# Redesigning a nanobody against ribosome hibernation promoting factor

The target was ribosome hibernation promoting factor from Gammaproteobacteria.

Target sequence: MQIRINGQQNGQQLDVTESLKEYVSGKMAKLERHFEQINNVRIVLNVRKTNQTAEASLVLNGKEAYAKSQHDDMYAAIDLLVAKLDRQVIKHKEKLIKY

Starting nanobody, numbered sequentially rather than by an antibody scheme: DVQLVESGGGLVQAGGSLRLSCAASGFTITDYVMYWGRQAPGKGREWVSGISIRLGFTAYASSVKGRFTISRDNAKNTLYLQMNNLKPEDTALYYCVKAKDRSDTNLYSIGPLDYWGQGTQVTVSS

Predicted structure:
């Protein structure tokens, strides 16, 4: 799984720490337990005084999925983001099984 | 009481490297935005780099990006600045800085009431 992570604050680019990269990679790897062809993962993290935002796009078998989350804590925002993406991955898998 | 003790400065030739350390006490560095600042002879104080361990981000002044790396050791409550490819214009007194409030998330600037250490001198000769 290839993941691109961009961080920003007030329109200025931030560098993402190795700890945050590892956290994101570990959480996103859980999605591959449900669906093996997850490509082009792009994550954008926006730092503010409150209400951190995390959003992501990815490709599921040629189709794009998107989610966005907010939380005062960036790690919690990422957890919510991954939960939303996981539900979309499961729904995509269930559509394939029906037929 | 907040204490910030910088070390690791010295005299180095251009192109050389130094690693600065900042031993922090009286607070946990993971809870605050931390910075490195510097003051060159005859100039005002300048922001160099910031890190938020809690938020997972770092930032650098354009003049040092690609050459300097901010990092930490949480177990030792210590902040670091790895300085590579040093230039004469990097000559300055380097300060470790703690953001005043836990709620401060700004990595790109040091506030007027933030806590500064005593500094460690870095001198880069041609």
């Amino acid at each position: 799984m290839q993941i691109r992570i961009n961080g920003q604050q007030n329109g200025q680019q931030l560098d993402v720490t190795e700890s945050l990269k590892e956290y994101v990679s570990g959480k996103m790897a859980k999605l591959e337990r449900h669906f093996e062809q997850i490509n082009n993962v792009r994550i954008v993290l926006n730092v503010r005084k409150t209400n951190q935002t995390a959003e992501a796009s990815l490709v599921l078998n040629g189709k794009e999925a998107y989610a966005k989350s907010q939380h005062d804590d960036m790690y919690a925002a990422i957890d919510l983001l991954v939960a939303k993406l996981d539900r979309q991955v499961i729904k995509h898998k269930e559509k394939l099984i029906k037929y | 009481d907040v204490q910030l003790v910088e070390s690791g400065g010295g005299l180095v030739q251009a192109g050389g490297s130094l690693r600065l350390s900042c031993a922090a006490s009286g607070f946990t560095i993971t809870d605050y935005v931390m910075y490195w600042g510097r003051q060159a002879p005859g100039k005002g104080r300048e922001w160099v780099s910031g890190i938020s361990i809690r938020l997972g981000f770092t930032a650098y002044a354009s003049s040092v990006k690609g050459r300097f790396t901010i990092s930490r050791d949480n177990a030792k409550n210590t902040l670091y600045l790895q300085m590579n490819n040093l230039k004469p214009e990097d000559t300055a007194l380097y300060y470790c800085v703690k953001a005043k409030d836990r709620s401060d998330t700004n990595l790109y600037s040091i506030g007027p009431l933030d806590y500064w250490g005593q500094g460690t001198q870095v001198t880069v000769s041609s």

Every structure and every effect on binding described here was computed, not measured.

## 1. Gly56Asn + Thr58Ile + Ser103Asn

In the binder's CDR2 loop, Gly56 and Thr58 made backbone hydrogen bonds to target Thr17 and Asp15, respectively. Ser103, in CDR3, only grazed target Lys49.

The mutant was predicted to bind worse, so the starting design remained the template. No reliable binding pose emerged, leaving the responsible replacement unknown.

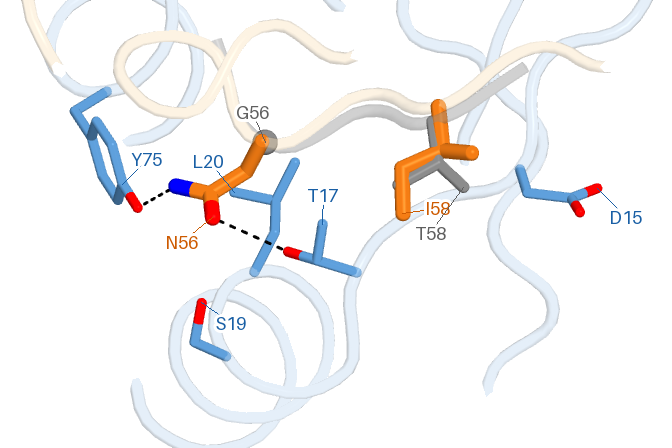
Gly56Asn and Thr58Ile near target Asp15 and Thr17, with old side chains gray, new ones orange and target residues blue. Here and below, any dashes link polar atoms that lie close in one sampled model; the text follows the consensus of the predictions, so the two can differ.

## 2. Arg54Ala + Phe57Leu + Tyr108Leu

Binder Arg54 brushed target Tyr75, while Phe57 covered a hydrophobic target patch of Gly7, Leu14, Val16, Leu20, Leu45, Val47 and Met74. In CDR3, Tyr108 lay against target Gln12 and Leu14 and hydrogen-bonded to the Gln13 backbone.

Predicted affinity was lower, and the template stayed. The mutant could not be placed confidently, so its contacts offered no explanation.

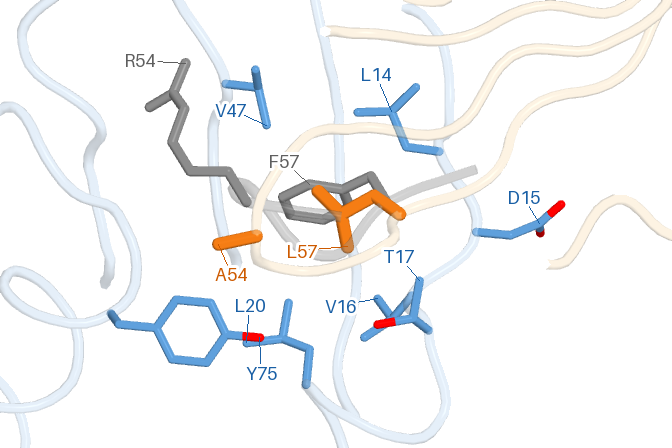
Phe57Leu and Arg54Ala, overlaid on the template's pose, near target Leu14, Val16, Val47 and Tyr75.

## 3. Gly56Val

This replacement added a branched side chain to binder Gly56, whose backbone hydrogen-bonded to target Thr17.

It was predicted to impair binding and was dropped. There was no dependable pose to inspect, but valine is bulkier and less flexible than glycine and may have fitted poorly in this version of the loop.

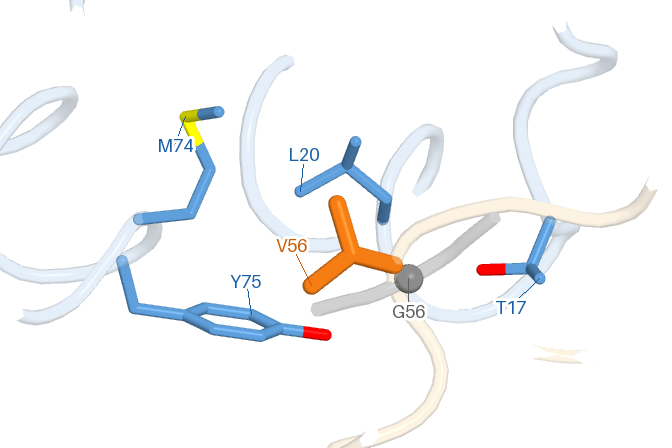
Gly56Val beside target Thr17, Leu20, Met74 and Tyr75.

## 4. Phe57Leu + Tyr108Ser

Two binder aromatics shrank: Phe57 on the target's hydrophobic patch, and Tyr108 alongside target Gln12, Gln13 and Leu14.

The pair was predicted to improve binding and became the template. Leu57 kept a smaller footprint on target Leu14 and Val16, and Ser108 hydrogen-bonded to target Gln12. Binder Ile51 gained contact with target Thr17, while binder Thr105 left target Lys49. Smaller side chains may have let the loops settle more comfortably, though neither replacement was tested alone.

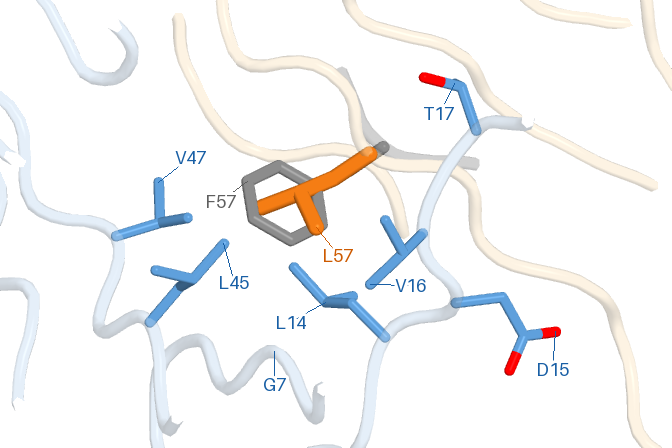
Phe57Leu among target Gly7, Leu14, Val16, Leu45 and Val47.

## 5. Gly56Val + Asp104Tyr

Binder Gly56 still held target Thr17 through its backbone, whereas Asp104 in CDR3 had no consistent partner.

This mutant was far inferior by the score and was discarded. Its pose was uncertain, and the shared valine suggested, without proving, the same difficulty as in mutant 3.

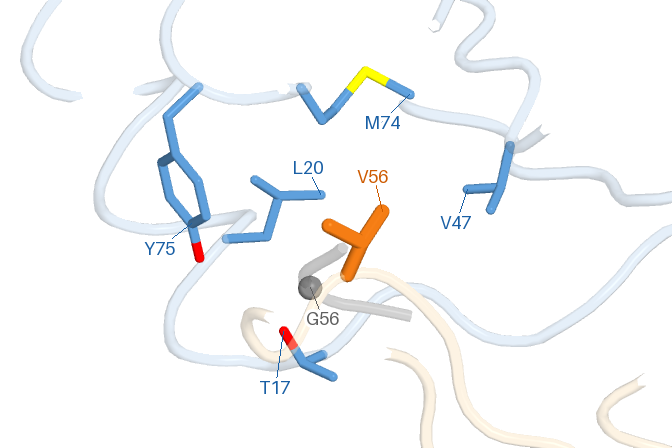
Gly56Val near target Thr17, Leu20, Val47 and Met74.

## 6. Thr58Leu

Binder Thr58 met the target through a backbone-to-backbone hydrogen bond with Asp15.

With leucine, predicted affinity was higher, and this mutant became the template. Leu58 preserved the bond and also rested against target Asp15 and Thr17. The longer side chain probably helped by covering more surface, since even polar residues offer carbon atoms for a leucine to lean on.

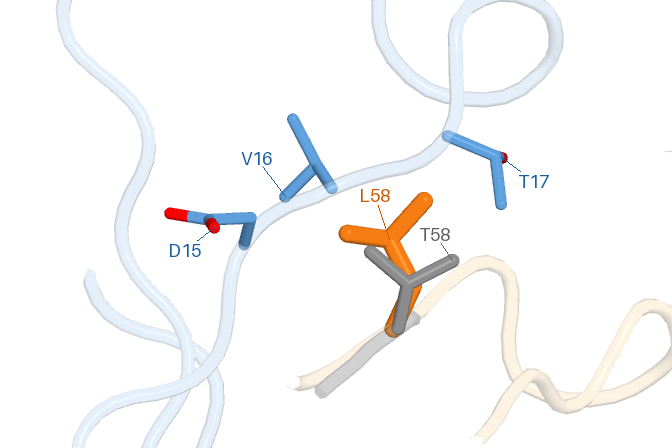
Thr58Leu alongside target Asp15, Val16 and Thr17.

## 7. Gly56Ala + Leu58Met

Binder Gly56, bonded to target Thr17, gained a methyl group. Leu58, lying over target Asp15 and Thr17, became the more flexible methionine.

The mutant was predicted to bind far worse and was not kept. Without a trustworthy pose, crowding at position 56 could not be distinguished from poorer packing at 58.

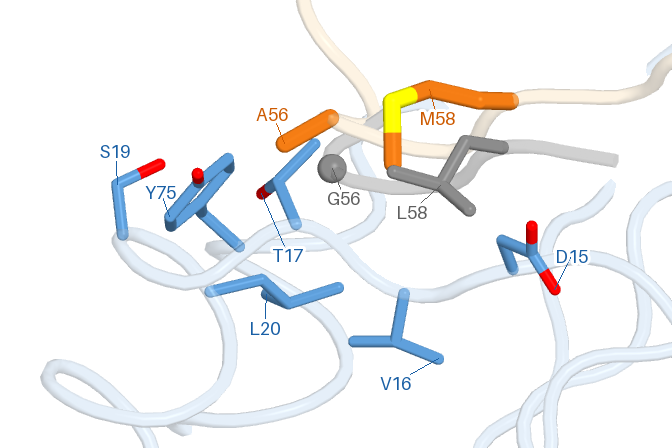
Gly56Ala and Leu58Met near target Asp15, Thr17 and Leu20.

## 8. Gly56Val + Asp104Tyr

This pair returned on the template carrying Leu58. As before, binder Gly56 bonded to target Thr17 and Asp104 lacked a steady contact.

Predicted affinity was much lower, leaving the template unchanged. Val56 kept a backbone bond to Thr17 and reached target Leu20, Val47 and Met74. Tyr104 hydrogen-bonded to target Gln9 and Asn10 and touched Arg48 and Lys49, while binder Arg54 formed a salt bridge with target Asp73. However, binder Ile51, Leu55 and Arg72 lost their respective contacts with target Thr17, Gln52 and Ser19. The rearrangement may have cost more than the new contacts repaid.

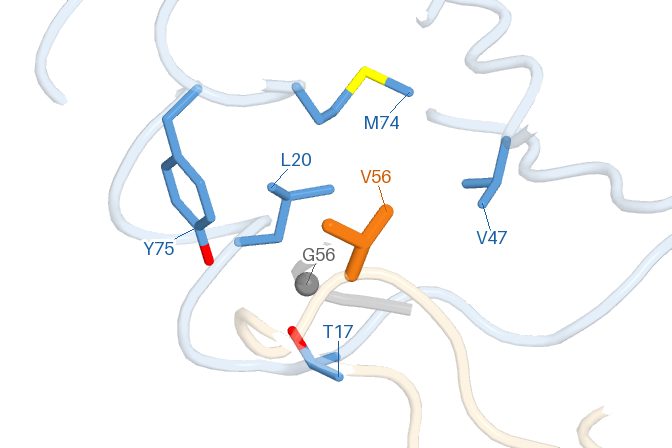
Gly56Val with target Thr17, Leu20, Val47, Met74 and Tyr75.

## 9. Gly56Val

Here the only replacement was at binder Gly56, the backbone partner of target Thr17.

Valine alone was predicted to impair binding severely and was set aside. It again reached target Leu20, Val47 and Met74, and binder Ile51, Leu55 and Arg72 lost the same contacts. Tyr104 was therefore unnecessary for a large decline. With these neighbors, valine apparently shifted the loop unfavorably.

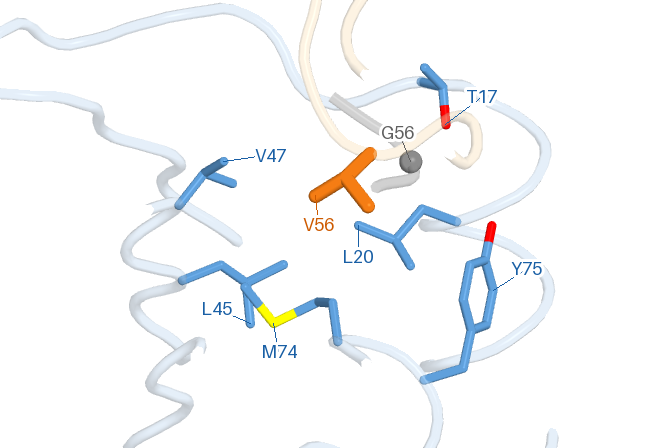
Gly56Val among target Thr17, Leu20, Leu45, Val47 and Met74.

## 10. Leu55Gln

Binder Leu55, which leaned on target Gln52, became a polar residue of similar size.

By the score, the mutant was far inferior, and the template stood. Gln55 still touched Gln52 and added packing and a hydrogen bond at target Met74, while binder Ile51 lost target Thr17. These contacts did not readily explain so large a drop.

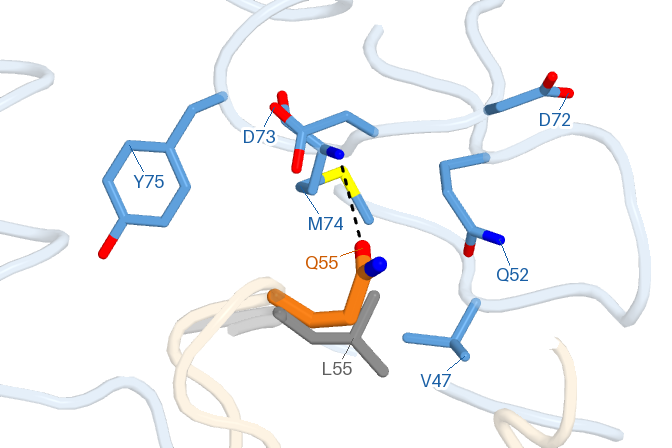
Leu55Gln near target Gln52, Asp73, Met74 and Tyr75.

## 11. Leu57Tyr + Thr105Trp

Binder Leu57 sat on target Leu14, Val16 and Val47. Thr105 hydrogen-bonded to target Gln9 and the Arg48 backbone.

Together, the two aromatics were predicted to impair binding greatly, and neither was kept. No convincing pose was found. Excess bulk was a plausible cause, although the starting design had accommodated phenylalanine at position 57.

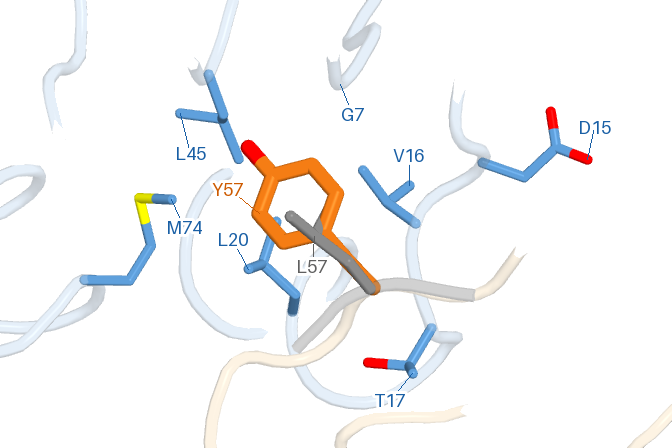
Leu57Tyr, overlaid on the template's pose, near target Val16, Leu20, Leu45 and Met74.

## 12. Arg54Asn + Leu55Gln + Gly56Val

Three consecutive binder residues changed. Arg54 had skimmed target Asp73 and Tyr75, Leu55 touched target Gln52, and Gly56 bonded to target Thr17.

The mutant was predicted to bind much worse and was dropped. Asn54 hydrogen-bonded to Asp73 and Tyr75, the Gln55 backbone bonded to Thr17 and Tyr75, and Val56 reached the hydrophobic patch. Meanwhile, target Asp15 lost both its packing with binder Leu58 and its salt bridge with framework Lys65, which may have outweighed those gains.

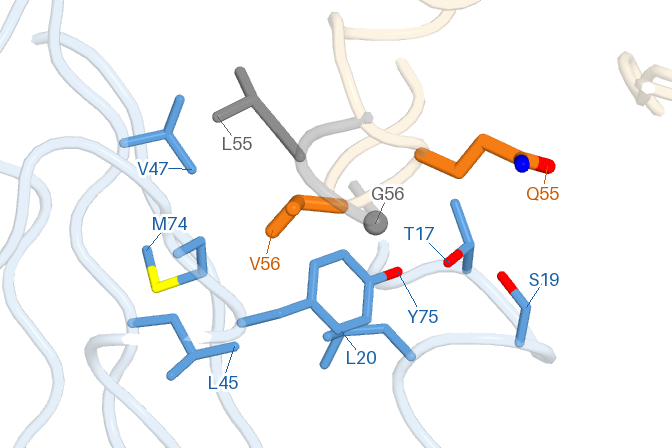
Gly56Val and Leu55Gln near target Thr17, Leu20, Met74 and Tyr75.

## 13. Leu55Gln + Gly56Val + Thr105Ser

In the template, Leu55 touched target Gln52, Gly56 bonded to target Thr17, and Thr105 bonded to target Gln9 and Arg48.

Predicted affinity was higher, and all three replacements entered the template. The backbones of Gln55 and Val56 held Thr17, the valine side chain met target Leu20, Val47 and Met74, and Ser105 kept only the Gln9 bond. Binder Arg54 formed a salt bridge with target Asp73 and engaged Tyr75. Binder Ile51, Leu58 and Arg72 gave up some contacts, but the Lys65 salt bridge survived.

Gln55 and Val56 had each been strongly unfavorable alone, so context evidently mattered. This mutant differed from mutant 12 in both retaining Arg54 and carrying Ser105, and either or both could have made the difference.

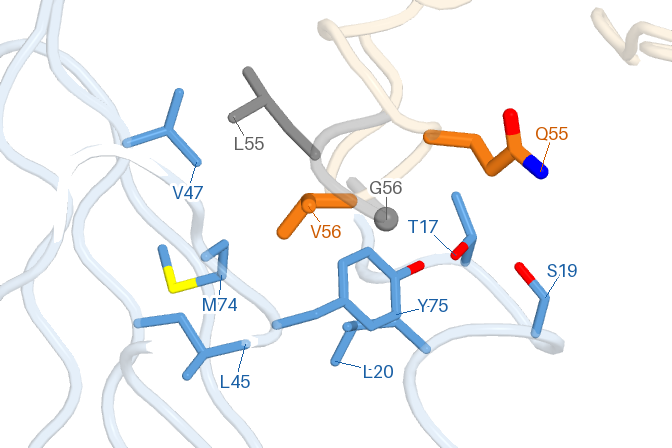
Gly56Val and Leu55Gln beside target Thr17, Leu20, Val47 and Met74.

## 14. Leu57Asn + Asn106Tyr + Leu107Trp

Binder Leu57 now contacted target Gly7, Gln8, Leu14, Val16 and Val47. Asn106 lightly brushed target Gln9 and Asn10, while Leu107 bonded to Gln9 through its backbone and lay against Leu14.

The combination was far inferior by the score and was discarded. It yielded no reliable pose. A polar asparagine on the hydrophobic patch or crowding in CDR3 could have been responsible.

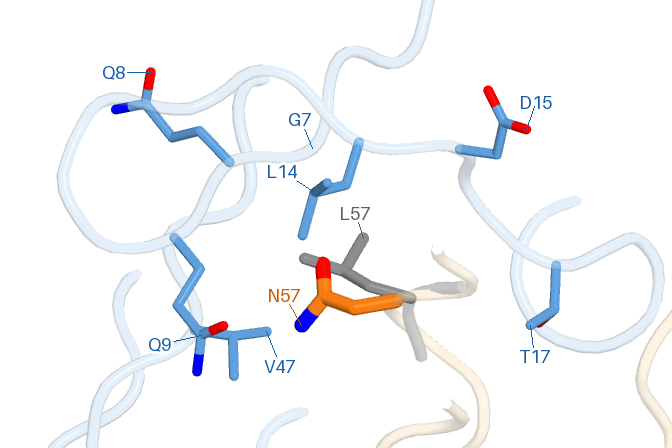
Leu57Asn, overlaid on the template's pose, near target Gly7, Gln8, Leu14 and Val47.

## 15. Leu57Ile

Binder Leu57, on the target patch around Leu14, Val16 and Val47, was exchanged for its isomer.

The mutant was predicted to bind worse, so leucine stayed. Ile57 covered similar ground, trading target Gln8 for Asp15, but binder Leu107 lost contact with target Leu14. Isoleucine branches closer to the backbone, which suggested that shape mattered here as well as hydrophobicity.

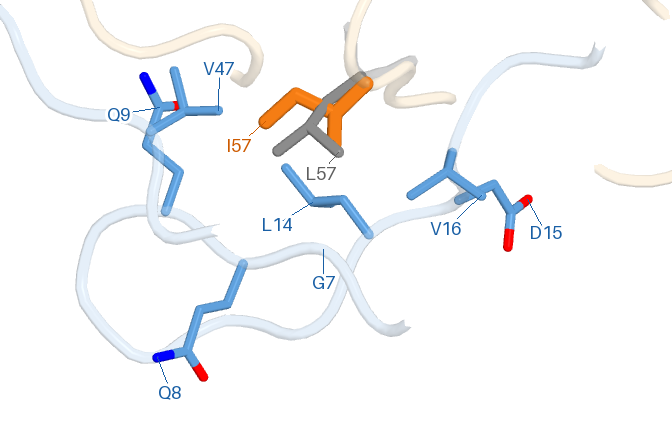
Leu57Ile among target Gly7, Gln8, Leu14, Asp15, Val16 and Val47.

## 16. Val56His + Asp104Tyr + Ser108Ile

Binder Val56 nestled against target Leu20, Val47 and Met74. Asp104 by now touched Val47 and made backbone bonds to target Gln9 and Lys49, and Ser108 hydrogen-bonded to target Gln12.

Predicted affinity was far lower, and the template was retained. His56 left Val47 and Met74 and bonded to target Ser19 and Tyr75. Tyr104 had no stable contact, and Ile108 exchanged the hydrogen bond for packing against target Gln9, Asn10 and Gln12. Losing both hydrophobic contact at 56 and CDR3 hydrogen bonds probably contributed.

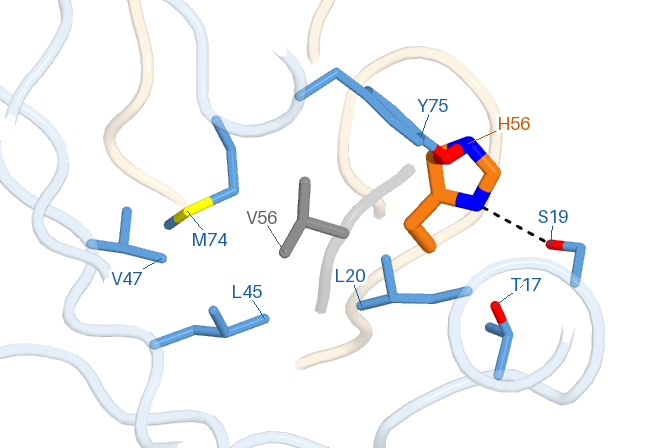
Val56His near target Ser19, Leu20, Val47, Met74 and Tyr75.

## 17. Leu58Pro + Ser105Leu + Ser108Asn

Binder Leu58 paired with the backbone of target Asp15 and touched Thr17. Ser105 and Ser108 hydrogen-bonded to target Gln9 and Gln12, respectively.

These replacements were predicted to impair binding sharply and were not carried forward. The pose was unresolved. Proline lacks a backbone amide hydrogen and could have disrupted the Asp15 pairing, but its effect was not isolated.

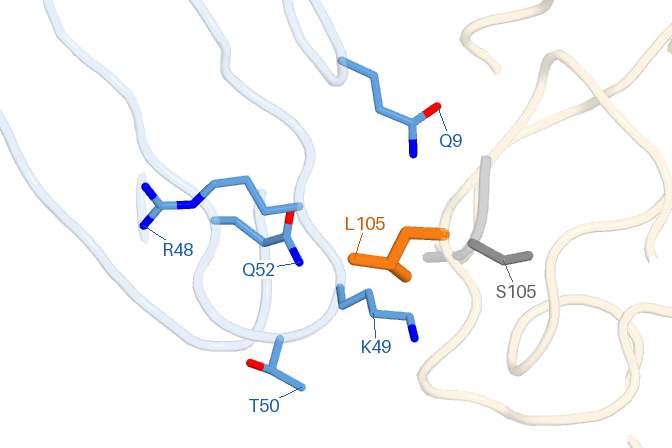
Ser105Leu, overlaid on the template's pose, near target Gln9, Arg48 and Lys49.

## 18. Ser103Tyr

Binder Ser103, resting against target Lys49, received a large aromatic side chain.

Predicted affinity was about the same, and the template kept serine. Tyr103 touched the same lysine and found no new partner, so its extra bulk probably added little to the interface.

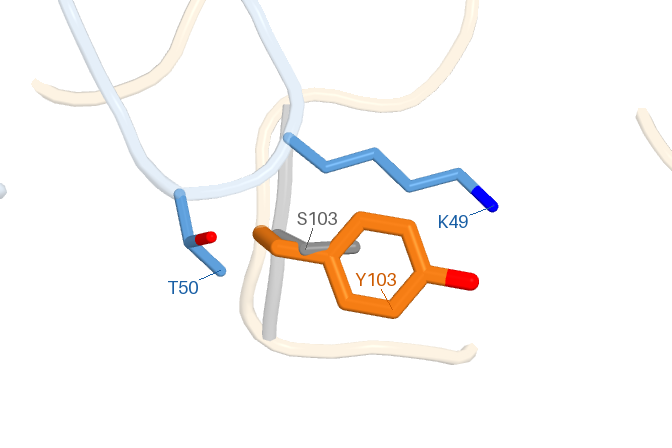
Ser103Tyr beside target Lys49 and Thr50.

## 19. Gln55Arg + Asn106Val

Binder Gln55 used its backbone to bond to target Thr17, while Asn106 made only glancing contact with target Gln9 and Asn10.

The mutant was predicted to bind far worse, and the template held. Both new residues kept those contacts, although binder Asp104 lost its backbone bond to target Gln9. That modest change left the size of the decline largely unexplained.

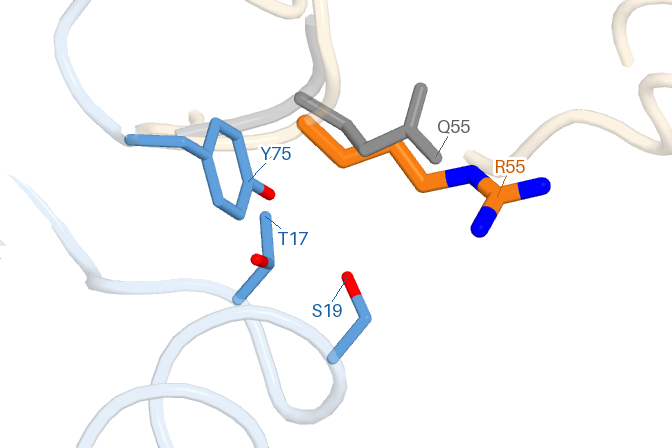
Gln55Arg near target Thr17, Ser19 and Tyr75.

## The resulting design

Mutant 13 was the best overall and was predicted to bind far better than the starting nanobody, with a confidently modelled interface. It carried Leu55Gln + Gly56Val + Phe57Leu + Thr58Leu + Thr105Ser + Tyr108Ser.

Final sequence: DVQLVESGGGLVQAGGSLRLSCAASGFTITDYVMYWGRQAPGKGREWVSGISIRQVLLAYASSVKGRFTISRDNAKNTLYLQMNNLKPEDTALYYCVKAKDRSDSNLSSIGPLDYWGQGTQVTVSS

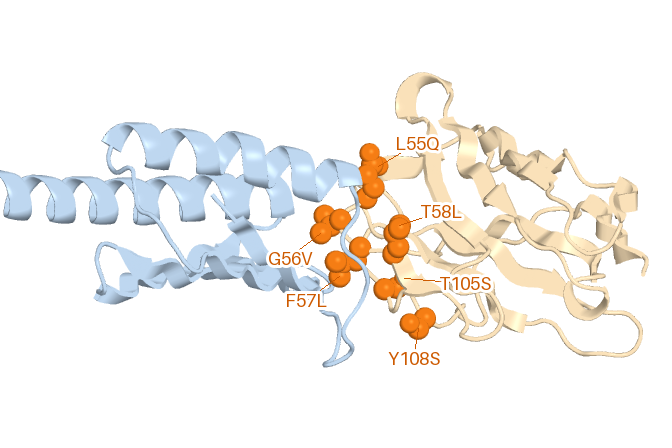
The whole final complex, with the target pale blue, the binder pale orange and side chains that differ from the start as orange spheres.

## What this target wants from a binder

The predictions favored a CDR2 that bonded through its backbone to target Asp15 and Thr17 while laying aliphatic side chains on the surrounding surface. Binder Val56 covered target Leu20, Val47 and Met74, and Leu57 covered target Leu14 and Val16, where it outperformed isoleucine. Leucine at 58 was the only replacement predicted to help on its own. Val56 was favored only in the company of Arg54, Gln55 and Ser105, so those residues are best treated as a set.

Around this core, the favored design kept positive charges at binder Arg54 and Lys65, opposite target Asp73 and Asp15. Its CDR3 held target Gln9 through the backbones of Asp104, Ser105 and Leu107, with Leu107 also on target Leu14 and a small, polar Ser108 bonding to target Gln12. Position 103 accepted either serine or tyrosine.

The predictions argued against introducing Val56 or Gln55 alone. Mutants with polar residues at 57, proline at 58 or bulkier residues at 104, 105 or 107 also fared poorly, though always alongside other replacements. Added contacts were no guarantee of higher predicted affinity, so each is best weighed against what it displaces elsewhere in the interface.